A tyrosine sits on a loop beside a helix crowded with aspartates and glutamates, offering an aromatic ring at the edge of a strongly acidic surface. This is the site on our target, a barstar (barnase inhibitor) domain-containing protein from Nitrospirota.

The target sequence: MSYLQTPKAPWSSLLVLPAGTTAAALVKVQAGFALRVIHGKKCTTPAGLFTEFAHALGFPDYFGHNWDAMEECLADLEWLPAKGYILLLTDAQAVLADDEDEYETLLEILSDAGEAWSKGQAGGGPKAIAFHALFAVSDQEAPKRKHWGIDPAPMPDLPPPTKGRSSRPAKNGRTPQ

The starting design, a 72-residue minibinder: SRERRERAKAIRQRLRARVAGESPEIKRLVKKFVQEKFSGDPSEEQLGPSDDEVEARFRAFAAEERARARRR

Computed backbone of the complex, before any changes:
């Protein structure tokens, strides 16, 4: 998971979890990094998502519970000082599942935050800071979202998929019987 | 409404630039002001004022917030 430590794109990535694997087992946190878990099952609506992000990231009491407010807080985080930020969204298939426009807005907001941190334009200092979101989903749940809008995480250290899954599923989408 | 959100973002950025050299208290109040007054679904009326008028509204907001803090 070395890309999570660098202030370089991609800012949001998909982590498809093989059977018997948890996201916590795959995400190793360097000392001084902030890892925050965002429970995707609480993020099915924009209102729920704003509440869950505020809880997970400690947004201050002036947080306005809207996308502009979210963008401002994600580019601030003075109340959560860290050498880098990793947002782990669990059960990512549930995140804004019924509102594709809001889901696309979330991706734009996370991308803008990653860019700002990488350019020293976020927080209180000019230093480039890693900021990444990781959308974790079981391999059984991943097909339930038609358009993820993000690429698989660049994870050369990721354990191989469970034996019953092809590493190249696009050919037929099914295991031969 | 995407265009309105982008216009609102530009206004917030210019206001923050105007107060960037000020006290930590003022910088915290700008964060509160922009979240309470210039985020969400901004109307055309909210997007029409000049940057000078936006700053004047911020200064009035900040004075009111300081008055509220003294009552505590």
């Amino acid at each position: 998971m070395s890309y999570l430590q660098t202030p370089k794109a991609p800012w949001s990535s998909l982590l498809v979890l093989p059977a018997g694997t948890t996201a916590a087992a795959l995400v190793k946190v360097q000392a001084g990094f902030a890892l925050r878990v965002i429970h995707g099952k609480k993020c099915t609506t924009p209102a729920g998502l704003f509440t869950e992000f505020a809880h997970a990231l400690g947004f201050p009491d002036y947080f306005g519970h809207n996308w502009d407010a979210m963008e401002e807080c994600l580019a601030d985080l003075e109340w959560l000082p860290a050498k880098g930020y990793i947002l782990l969204l669990t059960d990512a298939q549930a995140v804004l599942a019924d509102d594709e426009d809001e889901y696309e807005t979330l991706l734009e907001i996370l991308s803008d935050a990653g860019e700002a941190w990488s350019k020293g334009q976020a927080g209180g200092g000019p230093k480039a800071i890693a900021f990444h979101a990781l959308f974790a989903v079981s391999d059984q749940e991943a097909p339930k979202r038609k358009h993820w809008g993000i690429d698989p995480a660049p994870m050369p250290d990721l354990p191989p998929p469970t034996k019953g899954r092809s590493s190249r599923p696009a050919k037929n989408g099914r295991t031969p019987q | 409404s995407r265009e309105r959100r982008e216009r609102a973002k530009a206004i917030r950025q210019r206001l923050r630039a105007r107060v960037a050299g000020e006290s930590p208290e003022i910088k915290r109040l700008v964060k509160k002001f922009v979240q309470e007054k210039f985020s969400g679904d901004p109307s055309e009326e909210q997007l029409g004022p000049s940057d000078d008028e936006v700053e004047a509204r911020f200064r009035a907001f900040a004075a009111e917030e300081r008055a509220r803090a003294r009552r505590r």

Nobody has made or assayed these binders; every structure and outcome here is computed.

In the starting model, the binder's first helix pairs R2, K9, R12 and R16 with target acids. Its second helix lays K31, K32 and Q35 against that tyrosine, the target's Y62, and the following loop brings S39 and G40 to the target's N66 and D68. Each variant makes one swap in the parent sequence, meaning the best design so far.

## Threonine at 39

What does one extra methyl group in the binder's loop, S39->T, do? The variant is predicted to bind far more tightly. Threonine keeps serine's hydrogen bond to the target's N66 and its contact with D68, and also reaches A69. The methyl probably fills a little space while the branched side chain steadies the hydroxyl. This becomes the parent sequence.

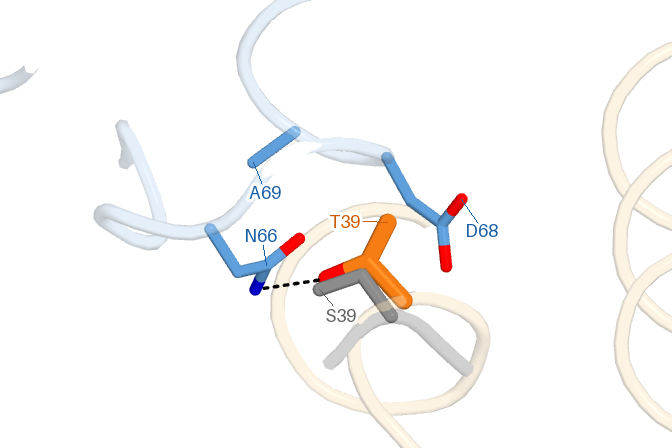
S39->T, with the old side chain in gray, the new one in orange, and target residues N66, D68 and A69 in blue. Dashes in these pictures mark polar contacts in a single prediction; the text counts only contacts that most of the models share.

## Tyrosine at 12

Can an aromatic ring stand in for arginine on the first helix, as in R12->Y? By the score, the result is far inferior. In the parent sequence, R12 lies against the target's E72 and forms salt bridges with E71 and E72. Tyrosine has no charge to offer them, and the binder can no longer be placed reliably on the target.

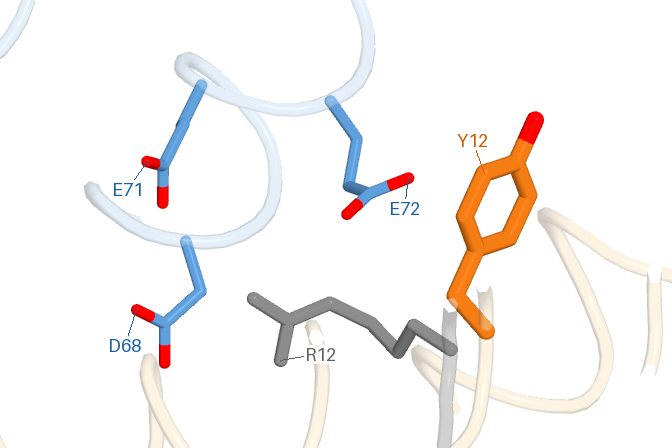
R12->Y, overlaid on the parent's pose, with target residues D68, E71 and E72.

## Glutamate at 12

What if the charge is reversed with R12->E? Predicted binding is much weaker. The model settles on no trustworthy arrangement, so there are no new contacts to read. Presumably the target's E71 and E72, which attract arginine, repel a carboxylate in its place.

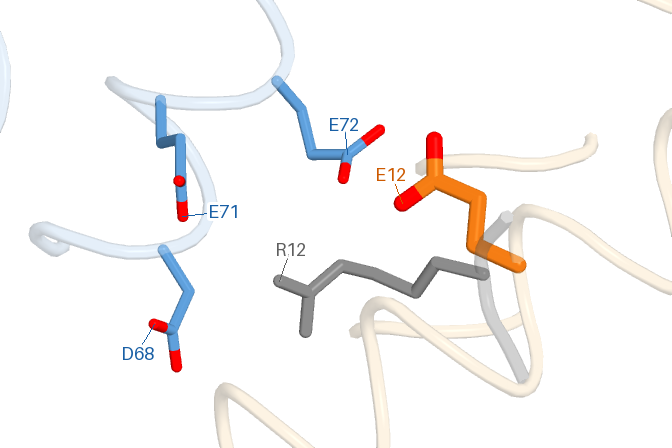
R12->E, superimposed on the parent's pose, beside the target's D68, E71 and E72.

## Glutamate at 16

How does the same reversal fare one turn along the helix, with R16->E? This variant is far inferior by the score. The binder's R16 forms a salt bridge with the target's E72, whereas E16 puts a negative charge close to that same acid, turning a likely attraction into repulsion.

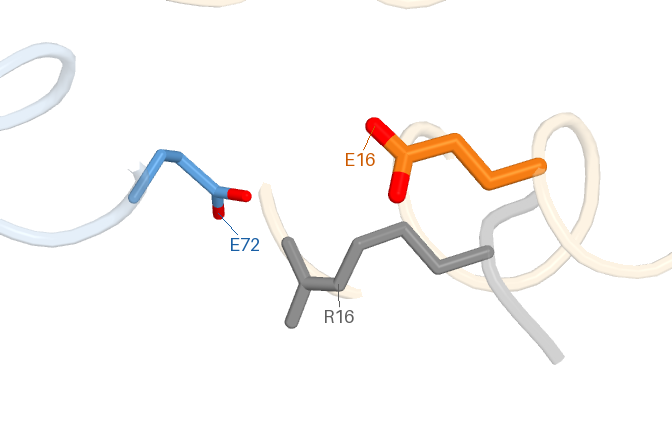
R16->E and the target's E72.

## Valine at 31

On the second helix, what comes of the small hydrophobic swap K31->V? The design is expected to bind far more weakly. Lysine does two jobs, resting against the target's Y62 and D76 while its amine pairs with D76 and E78. Valine keeps only the Y62 contact. Elsewhere, the binder's R4 takes over the target's D68 from R5, which turns to the target's E108, but this evidently does not make up the loss.

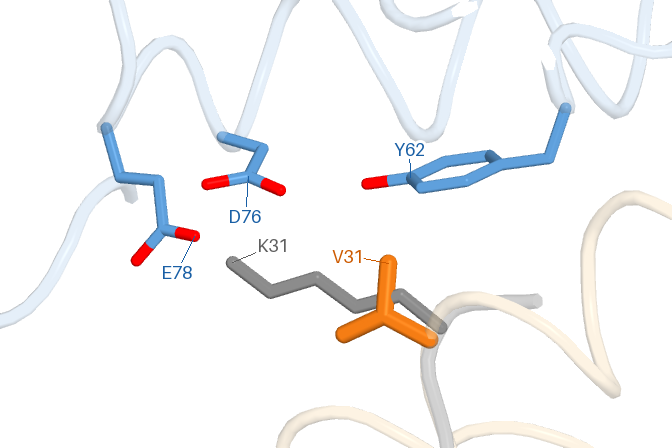
K31->V among target residues Y62, D76 and E78.

## Methionine at 31

And what of a longer uncharged chain, K31->M? It is inferior to the parent sequence by the score. Methionine touches the target's Y62, E72 and D76 but cannot form lysine's salt bridges. Its reach may explain why it costs less than valine, while the remaining deficit suggests that packing cannot replace charge here.

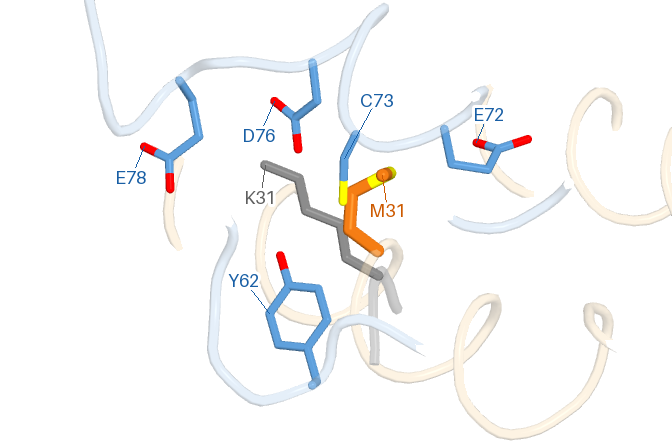
K31->M with the target's Y62, E72, C73, D76 and E78.

## Histidine at 16

What happens when R16->H puts a compact, mostly neutral ring on the first helix? The variant is predicted to bind more tightly. The salt bridge to the target's E72 becomes a hydrogen bond, and the binder's V34 now rests against E72 too. Perhaps the shorter side chain lets that glutamate sit more snugly, with the binder's R12 still answering its charge. H16 joins T39 in the parent sequence.

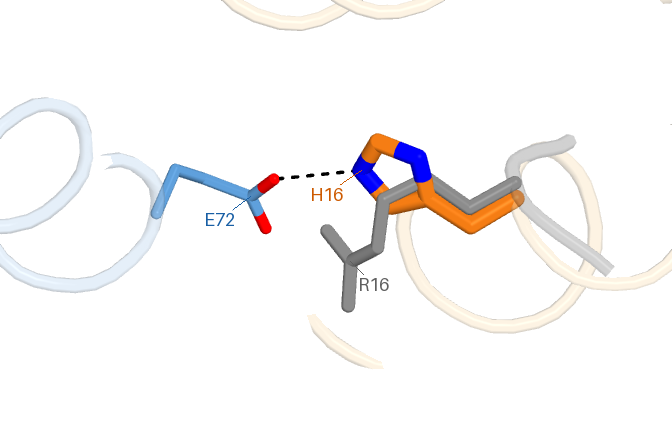
R16->H next to target residue E72.

## Isoleucine at 34

Does a little more bulk on the second helix, V34->I, matter? The score is essentially unchanged. Isoleucine meets the target's E72 as valine does and finds no further partner, while the backbone of the binder's G40 loses its hydrogen bond to the target's D68. The parent sequence keeps valine.

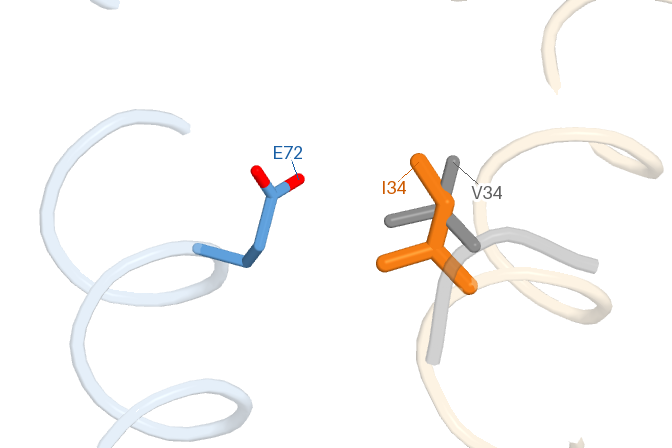
V34->I alongside the target's E72.

## Aspartate at 12

How does a short acid, R12->D, do on the first helix? Modelled binding is far weaker. Arginine's salt bridges to the target's E71 and E72 are given up, and no dependable pose emerges. Shortening the acid apparently does not solve the problem of bringing negative charge to this patch.

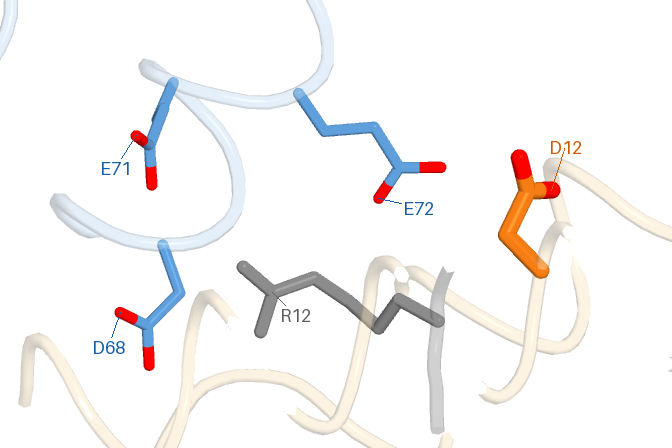
R12->D, placed on the parent's pose, with target residues D68, E71 and E72.

## Histidine at 37

What does K37->H, late in the second helix, change? Predicted affinity stays about level. Neither lysine nor histidine makes lasting contact with the target, which probably explains why this positive charge is dispensable. The swap is not carried forward.

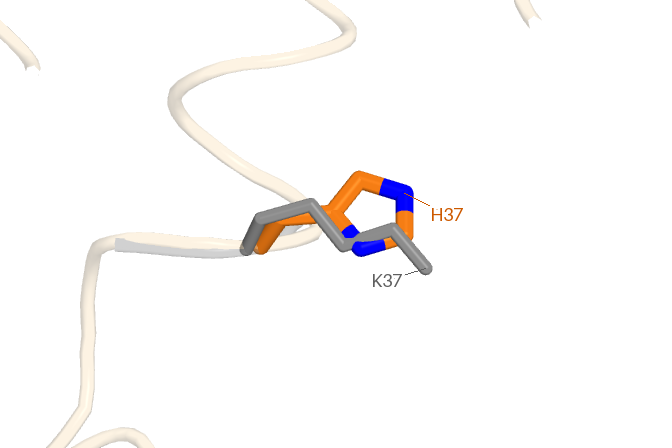
K37->H, with no target residue near enough to draw.

## Glutamine at 57

Would the target notice R57->Q, in the binder's fourth helix? By the score, the two designs are about even. Neither side chain engages the target steadily, and although the binder's V34 slips away from the target's E72, that seems to cost little. R57 stays.

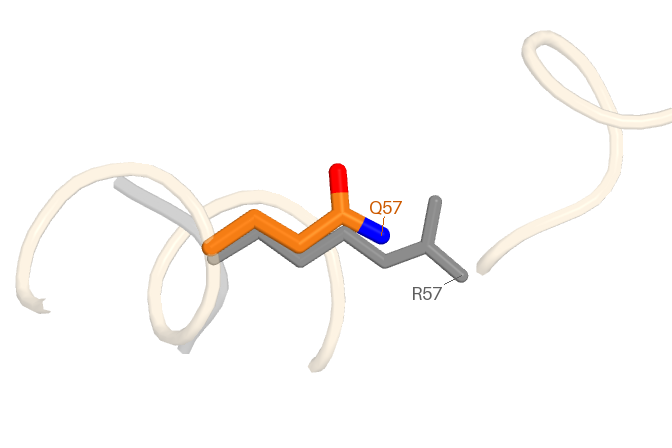
R57->Q, with no target residue within drawing range.

## Arginine at 31

Is one positive side chain interchangeable with another in K31->R? The variant is predicted to bind more weakly. Arginine retains the packing and salt bridge with the target's D76, but lacks lysine's contact with Y62 and its bridge to E78. The binder's R28 also loses its salt bridge to the target's D61. The position seems to need lysine's shape as well as its charge.

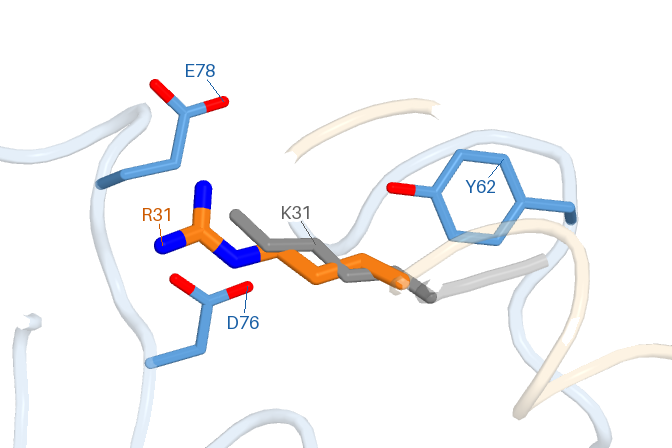
K31->R with target residues Y62, D76 and E78.

## Serine at 39

With H16 now in place, what follows from the reversion T39->S? The design is far inferior by the score. Serine still hydrogen-bonds to the target's N66, but threonine's packing against D68 and A69 is gone. The binder's G40 also loses its backbone bond to N66, and its V34 parts from the target's E72. The methyl has now mattered in two backgrounds, plausibly by seating the whole loop.

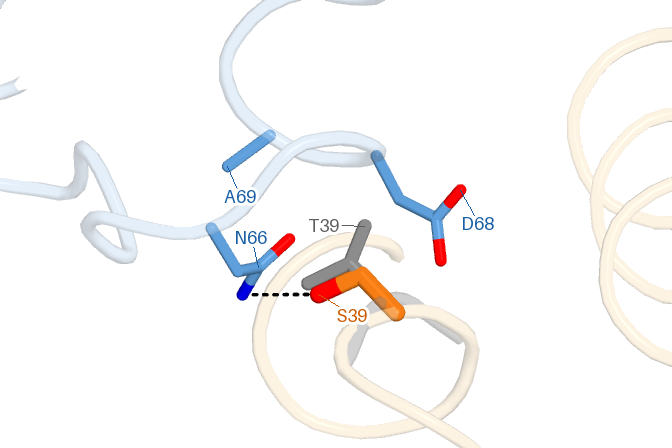
T39->S near the target's N66, D68 and A69.

## Isoleucine at 35

Suppose Q35->I trades an amide on the second helix for a hydrocarbon: what then? Much weaker binding is predicted. Glutamine lies against the target's Y62 and A69 and hydrogen-bonds to the backbone of G64 and A69. Isoleucine touches Y62 and E72, but its side chain cannot make those bonds, which is probably the main loss. The binder's R28 and K31 also leave Y62, and R28 moves from the target's D61 to E78. A new salt bridge from the binder's R12 to the target's D68 does not rescue the variant.

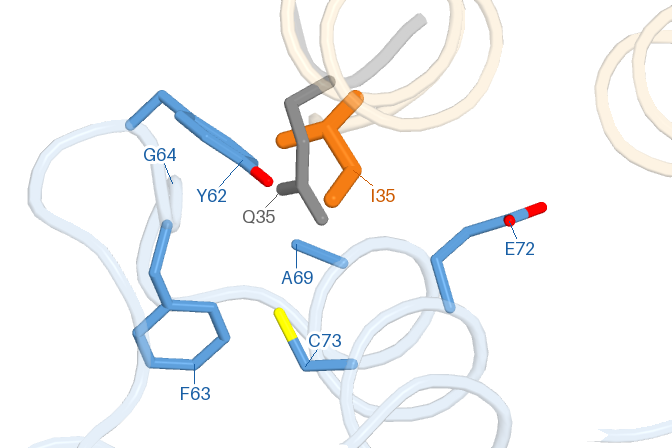
Q35->I amid target residues Y62, F63, G64, A69, E72 and C73.

## Asparagine at 12

Where does a neutral, polar swap, R12->N, land? It is far inferior to the parent sequence by the score. Asparagine only grazes the target's E72, where arginine bridges both E71 and E72. Hydrogen bonds from the binder's H16 to the target's E72 and from its G40 to the target's N66 disappear as well. Aromatic, acidic and amide replacements all fare badly, suggesting that this position needs a positive charge on a long side chain.

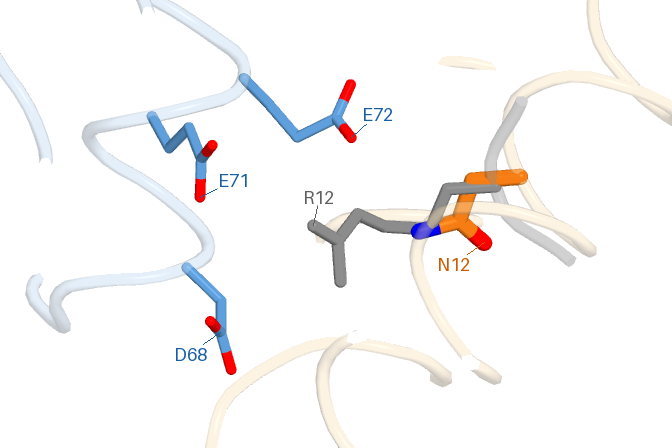
R12->N with the target's D68, E71 and E72.

## Histidine at 28

What is the effect of R28->H on the second helix? The variant is expected to bind about as tightly as the parent sequence. Histidine keeps arginine's contact with the target's Y62 but not its salt bridge to D61, and the binder's V34 loses touch with the target's E72. Neither lost contact appears to carry much weight. The parent sequence retains R28.

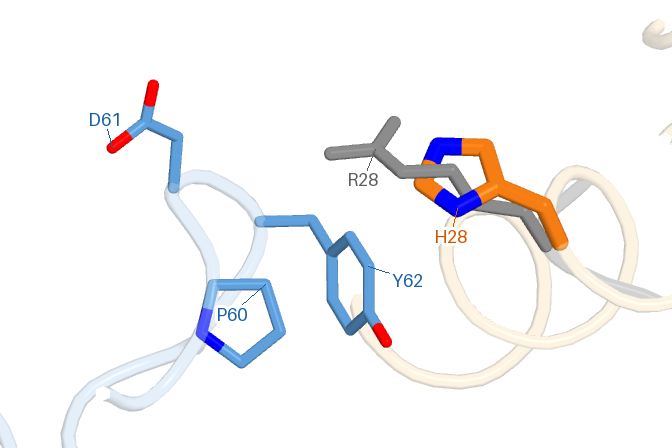
R28->H beside target residues P60, D61 and Y62.

## What this target wants

The best design overall carries S39->T/R16->H. It is predicted to bind far more tightly than the starting design, and its interface is modelled with confidence.

Its sequence: SRERRERAKAIRQRLHARVAGESPEIKRLVKKFVQEKFTGDPSEEQLGPSDDEVEARFRAFAAEERARARRR

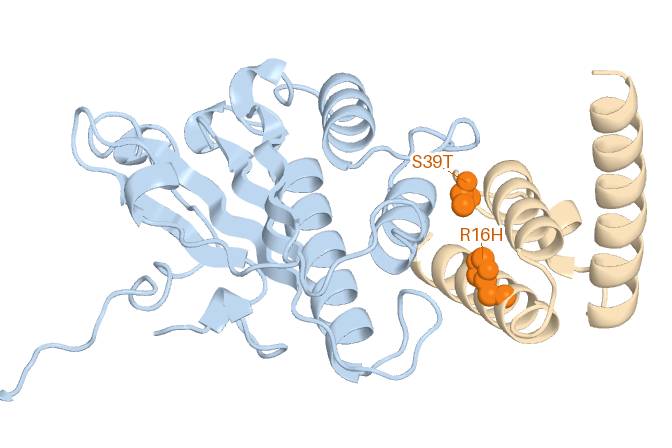
The whole final complex, with the target in pale blue, the binder in pale orange and the side chains from S39->T/R16->H as orange spheres.

The predictions favor positive charge at two particular binder positions: arginine at 12, spanning the target's E71 and E72, and lysine at 31, lying along the target's Y62 while pairing with D76 and E78. At binder position 16, they prefer a histidine that hydrogen-bonds to the target's E72 over an arginine, so even this acidic surface does not reward every added positive charge.

They also favor closely fitted polar groups. Glutamine at binder position 35 bonds to the target's backbone at G64 and A69. Threonine at 39 combines a hydroxyl for the target's N66 with packing against D68 and A69, next to the backbone hydrogen bonds of the binder's G40. Binder positions 28, 34, 37 and 57 each tolerate the one swap tried, without a clear gain.

For tight predicted binding, avoid acids at binder positions 12 and 16, the loss of charge at 12 or 31, and a hydrophobic replacement such as isoleucine at 35. Be wary of conservative swaps too: arginine at 31 keeps the charge and serine at 39 keeps the hydroxyl, yet both lose packing against the target and are predicted to bind more weakly.